User: Which surface of 7-carboxy-7-deazaguanine synthase from Actinomycetes does this 93-residue minibinder cover?

Target: MVTGGEPLLQRDGLAELVASLATMGKRVEIETNGTLVPGPALAASTAQFNVGVKLANSGMREDRRVRPDVIRTFAEMTACVWKFVVRDLADLDEISALEARFGLAPIWVMPEGTDTESTLAVMRSLADEVLARGWYLTPRLHILLWGDVRGR

Starting binder: HAARVVERKTLEFDLDNGIEPALARIRAIIDDMLRSHGVDPRNVSYVEMPSGTVRVVSDDDDSDVFIEVSVALRADPAGKKRATAEITLFDRS

Predicted structure:
């Protein structure tokens, strides 16, 4: 997986690296915020794009985070996954609007959470709503597995 | 050099009785993998990656192994809730 900043700002150099890795038989995934297109070289050699469009909860202006032409470009690709970080159920309605507008699939949701005891109840509620919409959920796994285990 | 995969386990769980049984099983597998590679499970730290994958790293500076674990929840076509876990042990020599 290629991460760190917005990698598509450096897409020409990234295309050379990914093509080389793919020739060696390595599967490469790219994390992007969905504001820049990958170009044909990267699209051809990248195994999967993980597109994390920022929601209103990020505090960014919509015109900075929702780029319709870019989103449509990714949505037409077969190797694209849509990832969202959510804080509450209202964020899920925003995702549904983007899904309906652009035909996004598959959709993965990761809850933003901090508090161990309340997190389980909130994550159970989010899980039901996420799954009911036909989406995947990535739980806050370290909280669930090791909550306050570091303190032992 | 980049880390290499030494061992990988993929597991599926039904969630009819909640996620807690799946979490217990996942913890047991992580502990067994660590022990079988000379790492005491009581002496680890963990880092949540931006993807939601958790990396489990030995507190022992001499250890070259670490584990990455990820879990995804989904509804199957019949609407039943399921979890898929992937647990991978890496060697960074």
């Amino acid at each position: 997986m290629v991460t760190g900043g917005e990698p598509l700002l450096q897409r020409d150099g990234l295309a050379e690296l990914v093509a080389s890795l793919a020739t060696m038989g390595k599967r490469v995934e790219i994390e992007t915020n969905g504001t820049l297109v990958p170009g044909p070289a990267l699209a051809a050699s990248t195994a999967q794009f993980n597109v994390g469009v920022k929601l209103a909860n990020s505090g960014m202006r919509e015109d900075r985070r929702v780029r319709p032409d870019v989103i449509r470009t990714f949505a037409e690709m077969t190797a694209c996954v849509w990832k969202f970080v959510v804080r509450d159920l209202a964020d899920l309605d925003e995702i549904s609007a983007l899904e309906a507008r652009f035909g996004l699939a598959p959709i993965w949701v990761m809850p933003e959470g901090t508090d161990t005891e309340s997190t389980l109840a909130v994550m159970r509620s989010l899980a039901d709503e996420v799954l009911a919409r036909g989406w995947y959920l990535t739980p806050r796994l370290h909280i669930l597995l090791w909550g306050d285990v570091r303190g032992r | 050099h980049a880390a290499r995969v030494v061992e990988r386990k993929t597991l599926e769980f039904d969630l009819d009785n909640g996620i807690e049984p799946a979490l217990a099983r996942i913890r047991a597998i992580i502990d067994d993998m660590l022990r079988s590679h000379g790492v005491d499970p009581r002496n680890v730290s963990y880092v949540e990656m931006p993807s939601g994958t958790v990396r489990v790293v030995s507190d022992d500076d001499d250890s070259d192994v670490f584990i990455e674990v990820s879990v995804a929840l989904r509804a199957d076509p019949a609407g039943k809730k399921r979890a898929t876990a992937e647990i991978t042990l890496f060697d960074r020599s």

Expert: Its first helix and its sheet cover a largely hydrophobic patch, including the target's Leu131, Leu137, Leu141, Leu145 and Trp146, bordered by charged Asp128 and Arg140. Residues numbered above 93 always belong to the target. All structures and binding outcomes here are computed predictions, not measurements.

User: The binder's Val71, in strand 4, rests against Pro139 and Leu141. Does V71E leave binding unchanged?

Expert: No, predicted binding drops sharply, and no reliable pose emerges. Burying a carboxylate against nonpolar side chains is probably too costly.

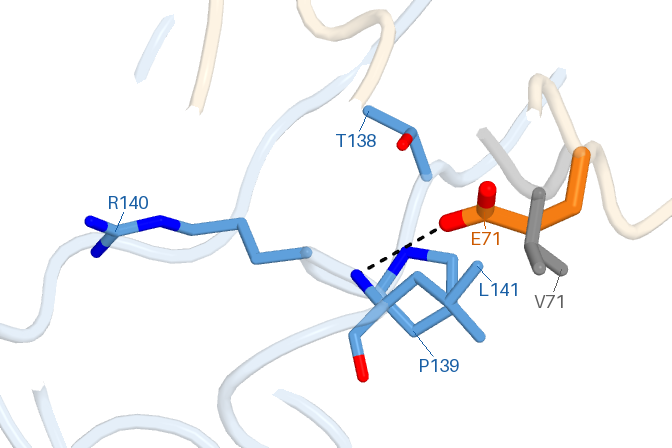
V71E near target Pro139 and Leu141, with the old side chain gray, the new one orange and target residues blue. The close-ups each come from a single predicted structure, whose polar contacts are dashed; the description keeps to bonds found in a majority of the models.

User: The binder's Glu20 grazes Arg124, while its Lys81 forms a salt bridge with Asp128 and touches Leu131. With E20H/K81R, would the complex be more or less stable?

Expert: Less stable, the prediction says, with no dependable pose. Arginine keeps the charge but changes shape, and histidine removes an acid near Arg124. Either could be responsible.

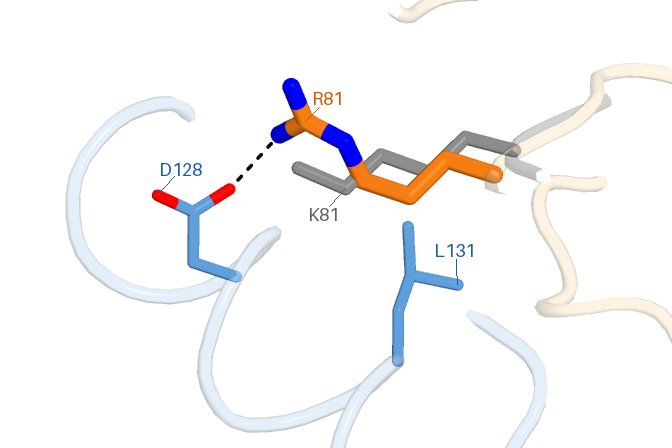
K81R beside target Asp128 and Leu131.

User: In binder strand 4, Val69 contacts Leu141 and Ala75 just reaches Leu131. If V69H/A75V were made, would binding suffer?

Expert: Yes, it is predicted to suffer, and the pose is uncertain. A bulky, polar histidine may fit poorly beside Leu141, though the replacements cannot be separated.

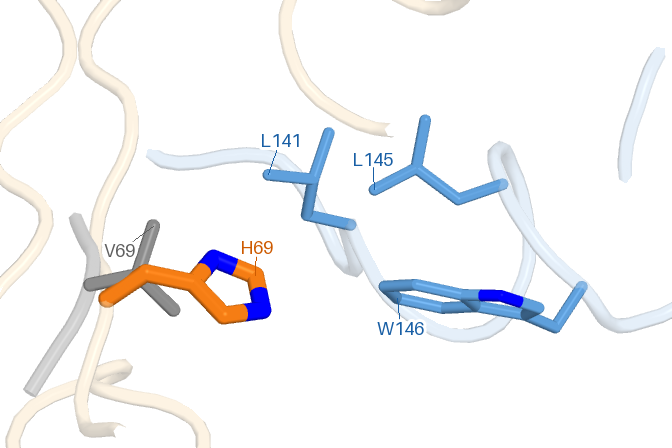
V69H near target Leu141, Leu145 and Trp146.

User: Tyr46, in binder strand 2, lies against Trp146. Is binding enhanced by Y46P?

Expert: Yes, modelled binding is enhanced, and this candidate becomes the baseline. Proline still contacts Trp146. Its compact, rigid ring may sit better against the indole, though the contacts alone don't explain the gain.

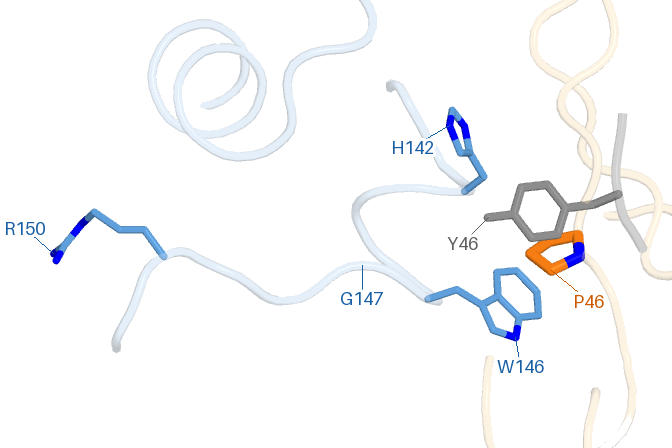
Y46P near target His142 and Trp146.

User: The binder's Ala2, in a loop, has no lasting target contact, and its Ala75 skims Leu131. Is binding better after A2H/A75T, or not?

Expert: Better, as predicted, so both carry forward. Thr75 hydrogen-bonds to the backbone of Leu131, while the binder's Leu73 loses Pro139. His2 makes no steady contact, so the threonine hydroxyl is the likelier contributor, though it isn't tested alone.

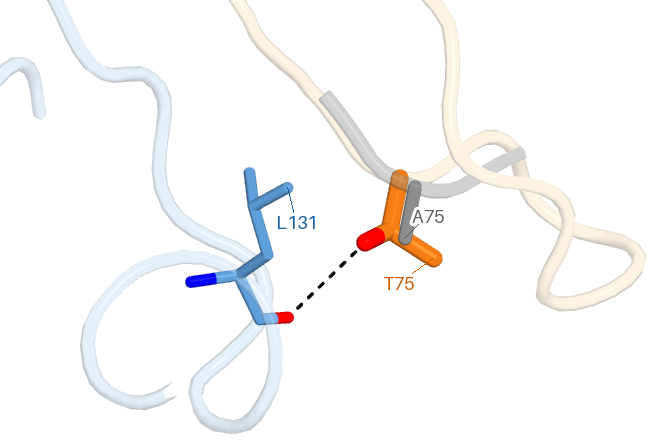
A75T beside target Leu131.

User: The binder's loop residue Ser51 brushes Met110 and Thr138, and its Thr53 has no persistent partner. Does S51L/T53R leave binding unchanged?

Expert: No, computed binding rises, and both join the baseline. Leu51 nestles against the target's Asn50, Val81 and Lys83, and its backbone hydrogen-bonds to Thr138. Arg53 forms a salt bridge with the target's Glu29, despite the target's like-charged Arg27 nearby.

Elsewhere in the binder, Ile19 gains Met123, Glu20 gains Leu120, and Gly52 bonds to Leu141 backbone to backbone, while Glu48 loses its hydrogen bond to His142. The broader interface plausibly explains the gain.

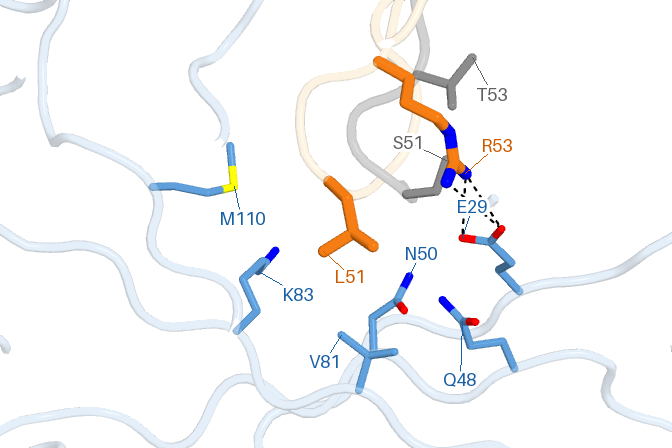
S51L/T53R near target Glu29, Asn50, Val81 and Lys83, with the old binder laid onto the new pose.

User: The binder's Arg27, in helix 1, hydrogen-bonds to the Leu145 backbone and leans on Trp146, which its Val44 barely reaches. Would R27K/V44I make the complex more or less stable?

Expert: Less stable in the model. Both new side chains contact Trp146, but the hydrogen bond disappears, perhaps because lysine lacks arginine's reach.

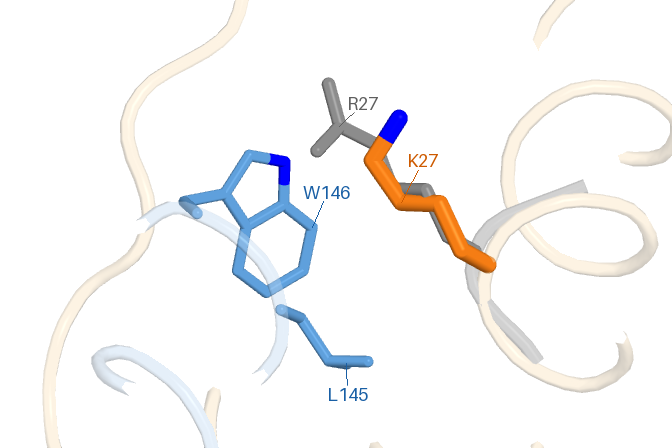
R27K beside target Leu145 and Trp146.

User: In that binder helix, Ile19 touches Met123, and Arg27 holds Leu145 and Trp146. Would binding suffer with I19L/R27Y?

Expert: Yes, badly, according to the prediction. Leu19 keeps Met123, but Tyr27 gives up both partners and lies against Arg152. That suggests position 27 is the larger problem.

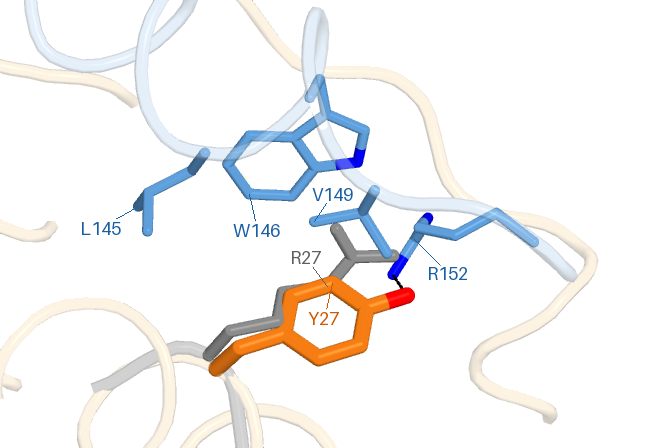
R27Y near target Leu145, Trp146 and Arg152.

User: The binder's Glu20 now touches Leu120 and forms a salt bridge with Arg124, and its Pro46 meets Trp146. Does E20I/P46N enhance binding?

Expert: No, predicted binding is greatly diminished. Ile20 loses the salt bridge and scarcely reaches Leu120, and the binder's Ile19 and Leu73 both leave Met123. Asn46 still contacts Trp146, but a polar amide may suit it less well. Both could contribute.

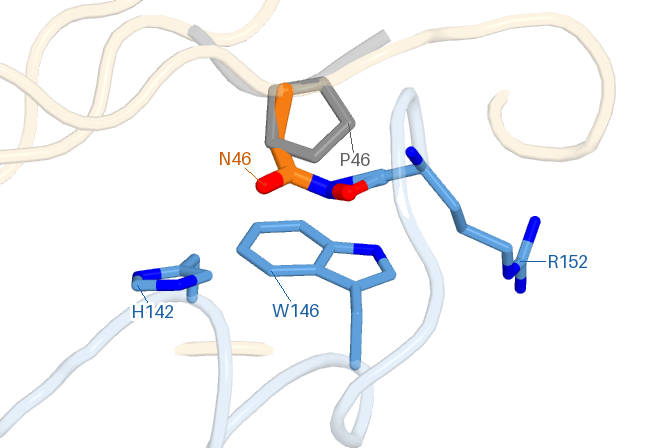
P46N near target His142, Trp146 and Arg152.

User: The binder's Leu73 sits among Met123, Leu131 and Leu137, pairing backbones with Leu137, and its Arg74 rests on Tyr136. Is binding better after L73K/R74M?

Expert: It is computed to be far worse. Lys73 touches only Leu131 and Tyr136, Met74 has no steady contact, and the backbone pairing is gone. The binder's Val71 also loses a backbone hydrogen bond to Thr138, although its Ile19 picks up Pro139. A charge in this greasy cluster probably dislodges the strand.

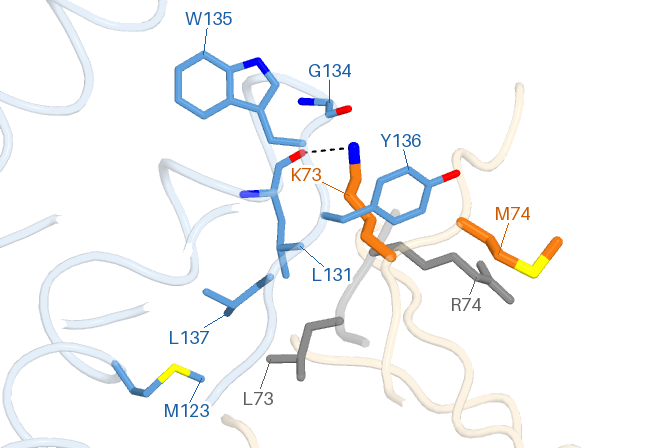
L73K/R74M near target Met123, Leu131, Tyr136 and Leu137.

User: Returning to the binder's Arg27, with its contacts to Leu145 and Trp146, does R27K alone leave binding unchanged?

Expert: No, modelled binding falls. Lysine keeps Trp146 but loses the hydrogen bond, while the binder's Val71 gains Pro139 and its Leu73 loses Met123. Positive charge alone seems insufficient in this baseline.

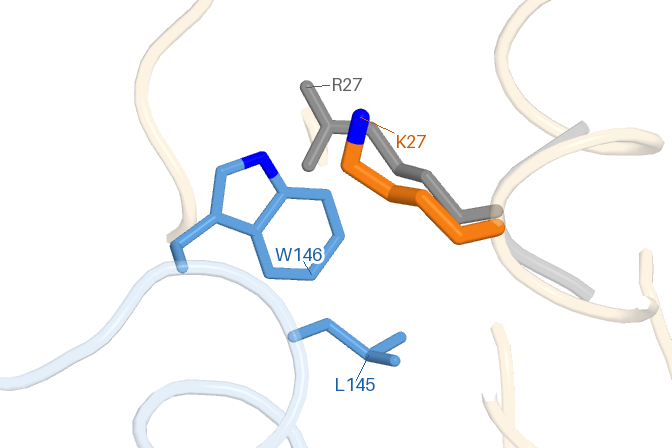
R27K alone, beside target Leu145 and Trp146.

User: The binder's Glu20 engages Leu120 and Arg124, and its Leu51 meets the target's Asn50, Val81, Lys83 and Thr138. Would E20K/L51F make the complex more or less stable?

Expert: Much less stable, by prediction. Lys20 has no steady contact, possibly repelled by Arg124. Phe51 shifts to the target's Lys83, Trp108, Met110 and Thr138, and the backbone hydrogen bonds from binder positions 51 and 52 vanish. Charge reversal and a bulkier ring may both hurt.

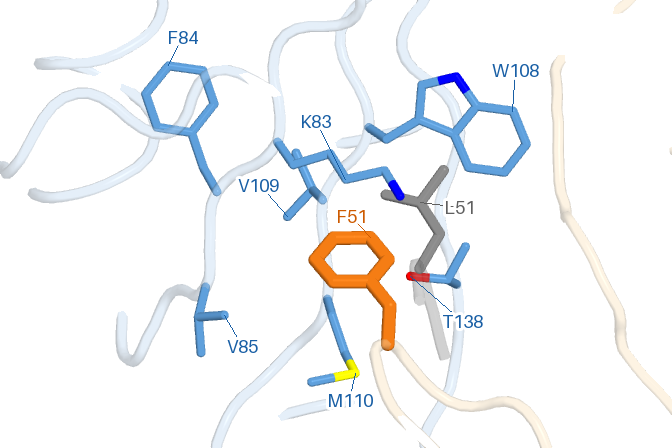
L51F near target Lys83, Trp108, Met110 and Thr138.

User: The binder's Glu48, in strand 2, forms a salt bridge with Arg140 and touches His142, and its Val69 contacts Leu141. Would binding suffer with E48P/V69A?

Expert: No, it is actually expected to improve, making this the baseline. Pro48 keeps His142 without the salt bridge, and Ala69 only grazes Leu141. The binder's Val71 gains Pro139, and its Glu20 loses Leu120. Smaller side chains may let the sheet settle, but the contacts offer no clear explanation.

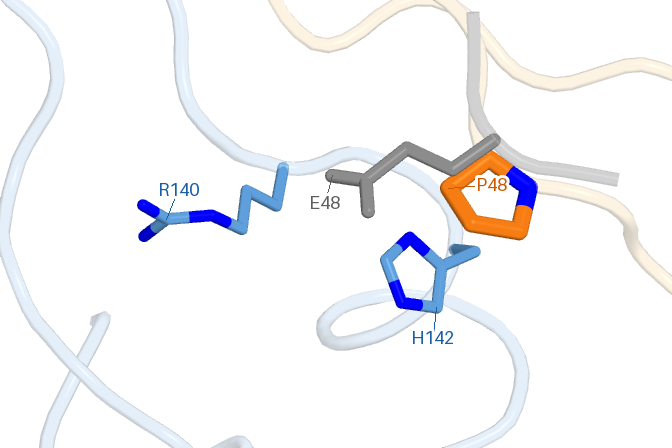
E48P beside target Arg140 and His142.

User: Glu12, in binder strand 1, makes no regular target contact. Is binding enhanced by E12V?

Expert: No, it is essentially unaltered in the prediction. Valine finds no partner either, as fits a position outside the interface, and the baseline stays.

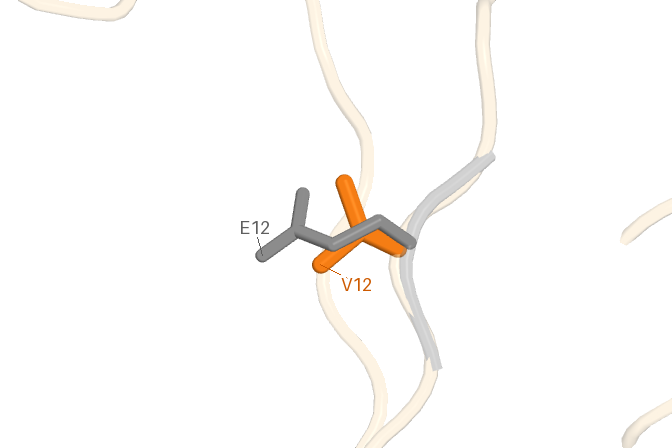
E12V, with no target residue close enough to draw.

User: The binder's Arg27 bonds to the Leu145 backbone and touches Trp146, and its Thr75 bonds to the Leu131 backbone. Is binding better after R27K/T75K, or not?

Expert: Not better; predicted binding is about the same, so neither is kept. Lys27 contacts Leu145 and Trp146, Lys75 brushes Leu131 and Ala132, and the binder's Ile30 loses Trp146. Both hydrogen bonds go, so neither seems indispensable here. The contacts don't show why this pair is tolerated when R27K hurt the earlier baseline.

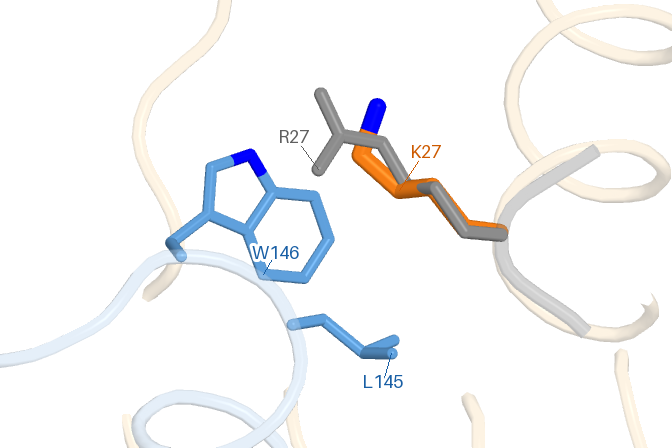
R27K near target Leu145 and Trp146.

User: The binder's Glu20 pairs with Arg124, and its Thr75 bonds to Leu131. Does E20W/T75Y leave binding unchanged?

Expert: No, computed binding falls steeply. Trp20 lies against Thr116 and Leu120, and Tyr75 against Leu131 and Ala132. Both polar links disappear, and the binder's Ile19 and Ile30 lose Met123 and Trp146, respectively. The large rings may push helix 1 out of place.

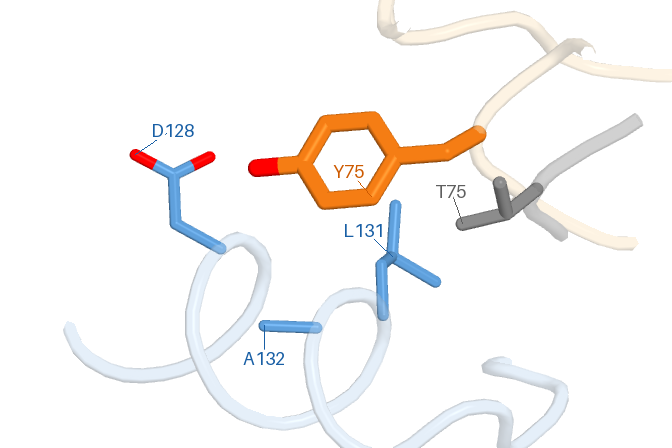
T75Y near target Asp128, Leu131 and Ala132.

User: Which design comes out best overall?

Expert: The baseline carrying A2H/Y46P/E48P/S51L/T53R/V69A/A75T. It has a confident modelled interface and is predicted to bind far better than the start.

Final binder: HHARVVERKTLEFDLDNGIEPALARIRAIIDDMLRSHGVDPRNVSPVPMPLGRVRVVSDDDDSDVFIEASVALRTDPAGKKRATAEITLFDRS

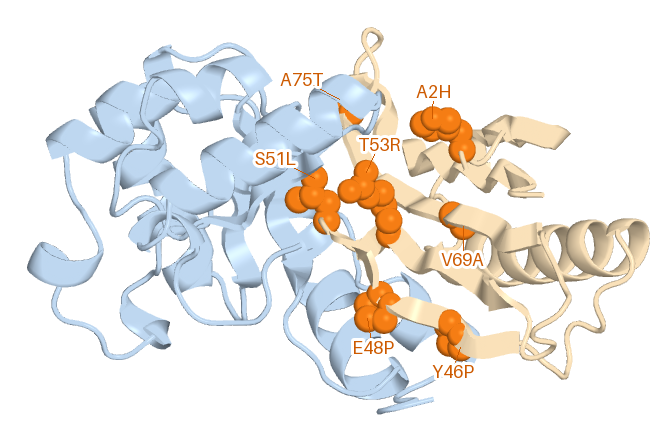
The whole final complex, with the target pale blue, the binder pale orange and side chains that differ from the start as orange spheres.

User: What does this target want from a binder?

Expert: The predictions favor a nonpolar core, with the binder's Val71 on Pro139 and Leu141, and its Leu73 among Met123, Leu131 and Leu137, pairing backbones with Leu137. The binder's Leu23, Ile30, Val54 and Val56 cover the stretch from Leu141 to Trp146, though none is varied. Compact proline suits binder position 46. Pro48 with Ala69, and Leu51 with Arg53, are favored as pairs.

Around the rim, they favor the binder's Glu20 facing Arg124, Lys81 facing Asp128, and Arg27 and Thr75 reaching target backbone, although that last pair can give way to lysines. They disfavor charge at 71 and, judging from paired replacements, charge at 73, loss of the acid at 20, and aromatic rings at 27, 51, 69 or 75.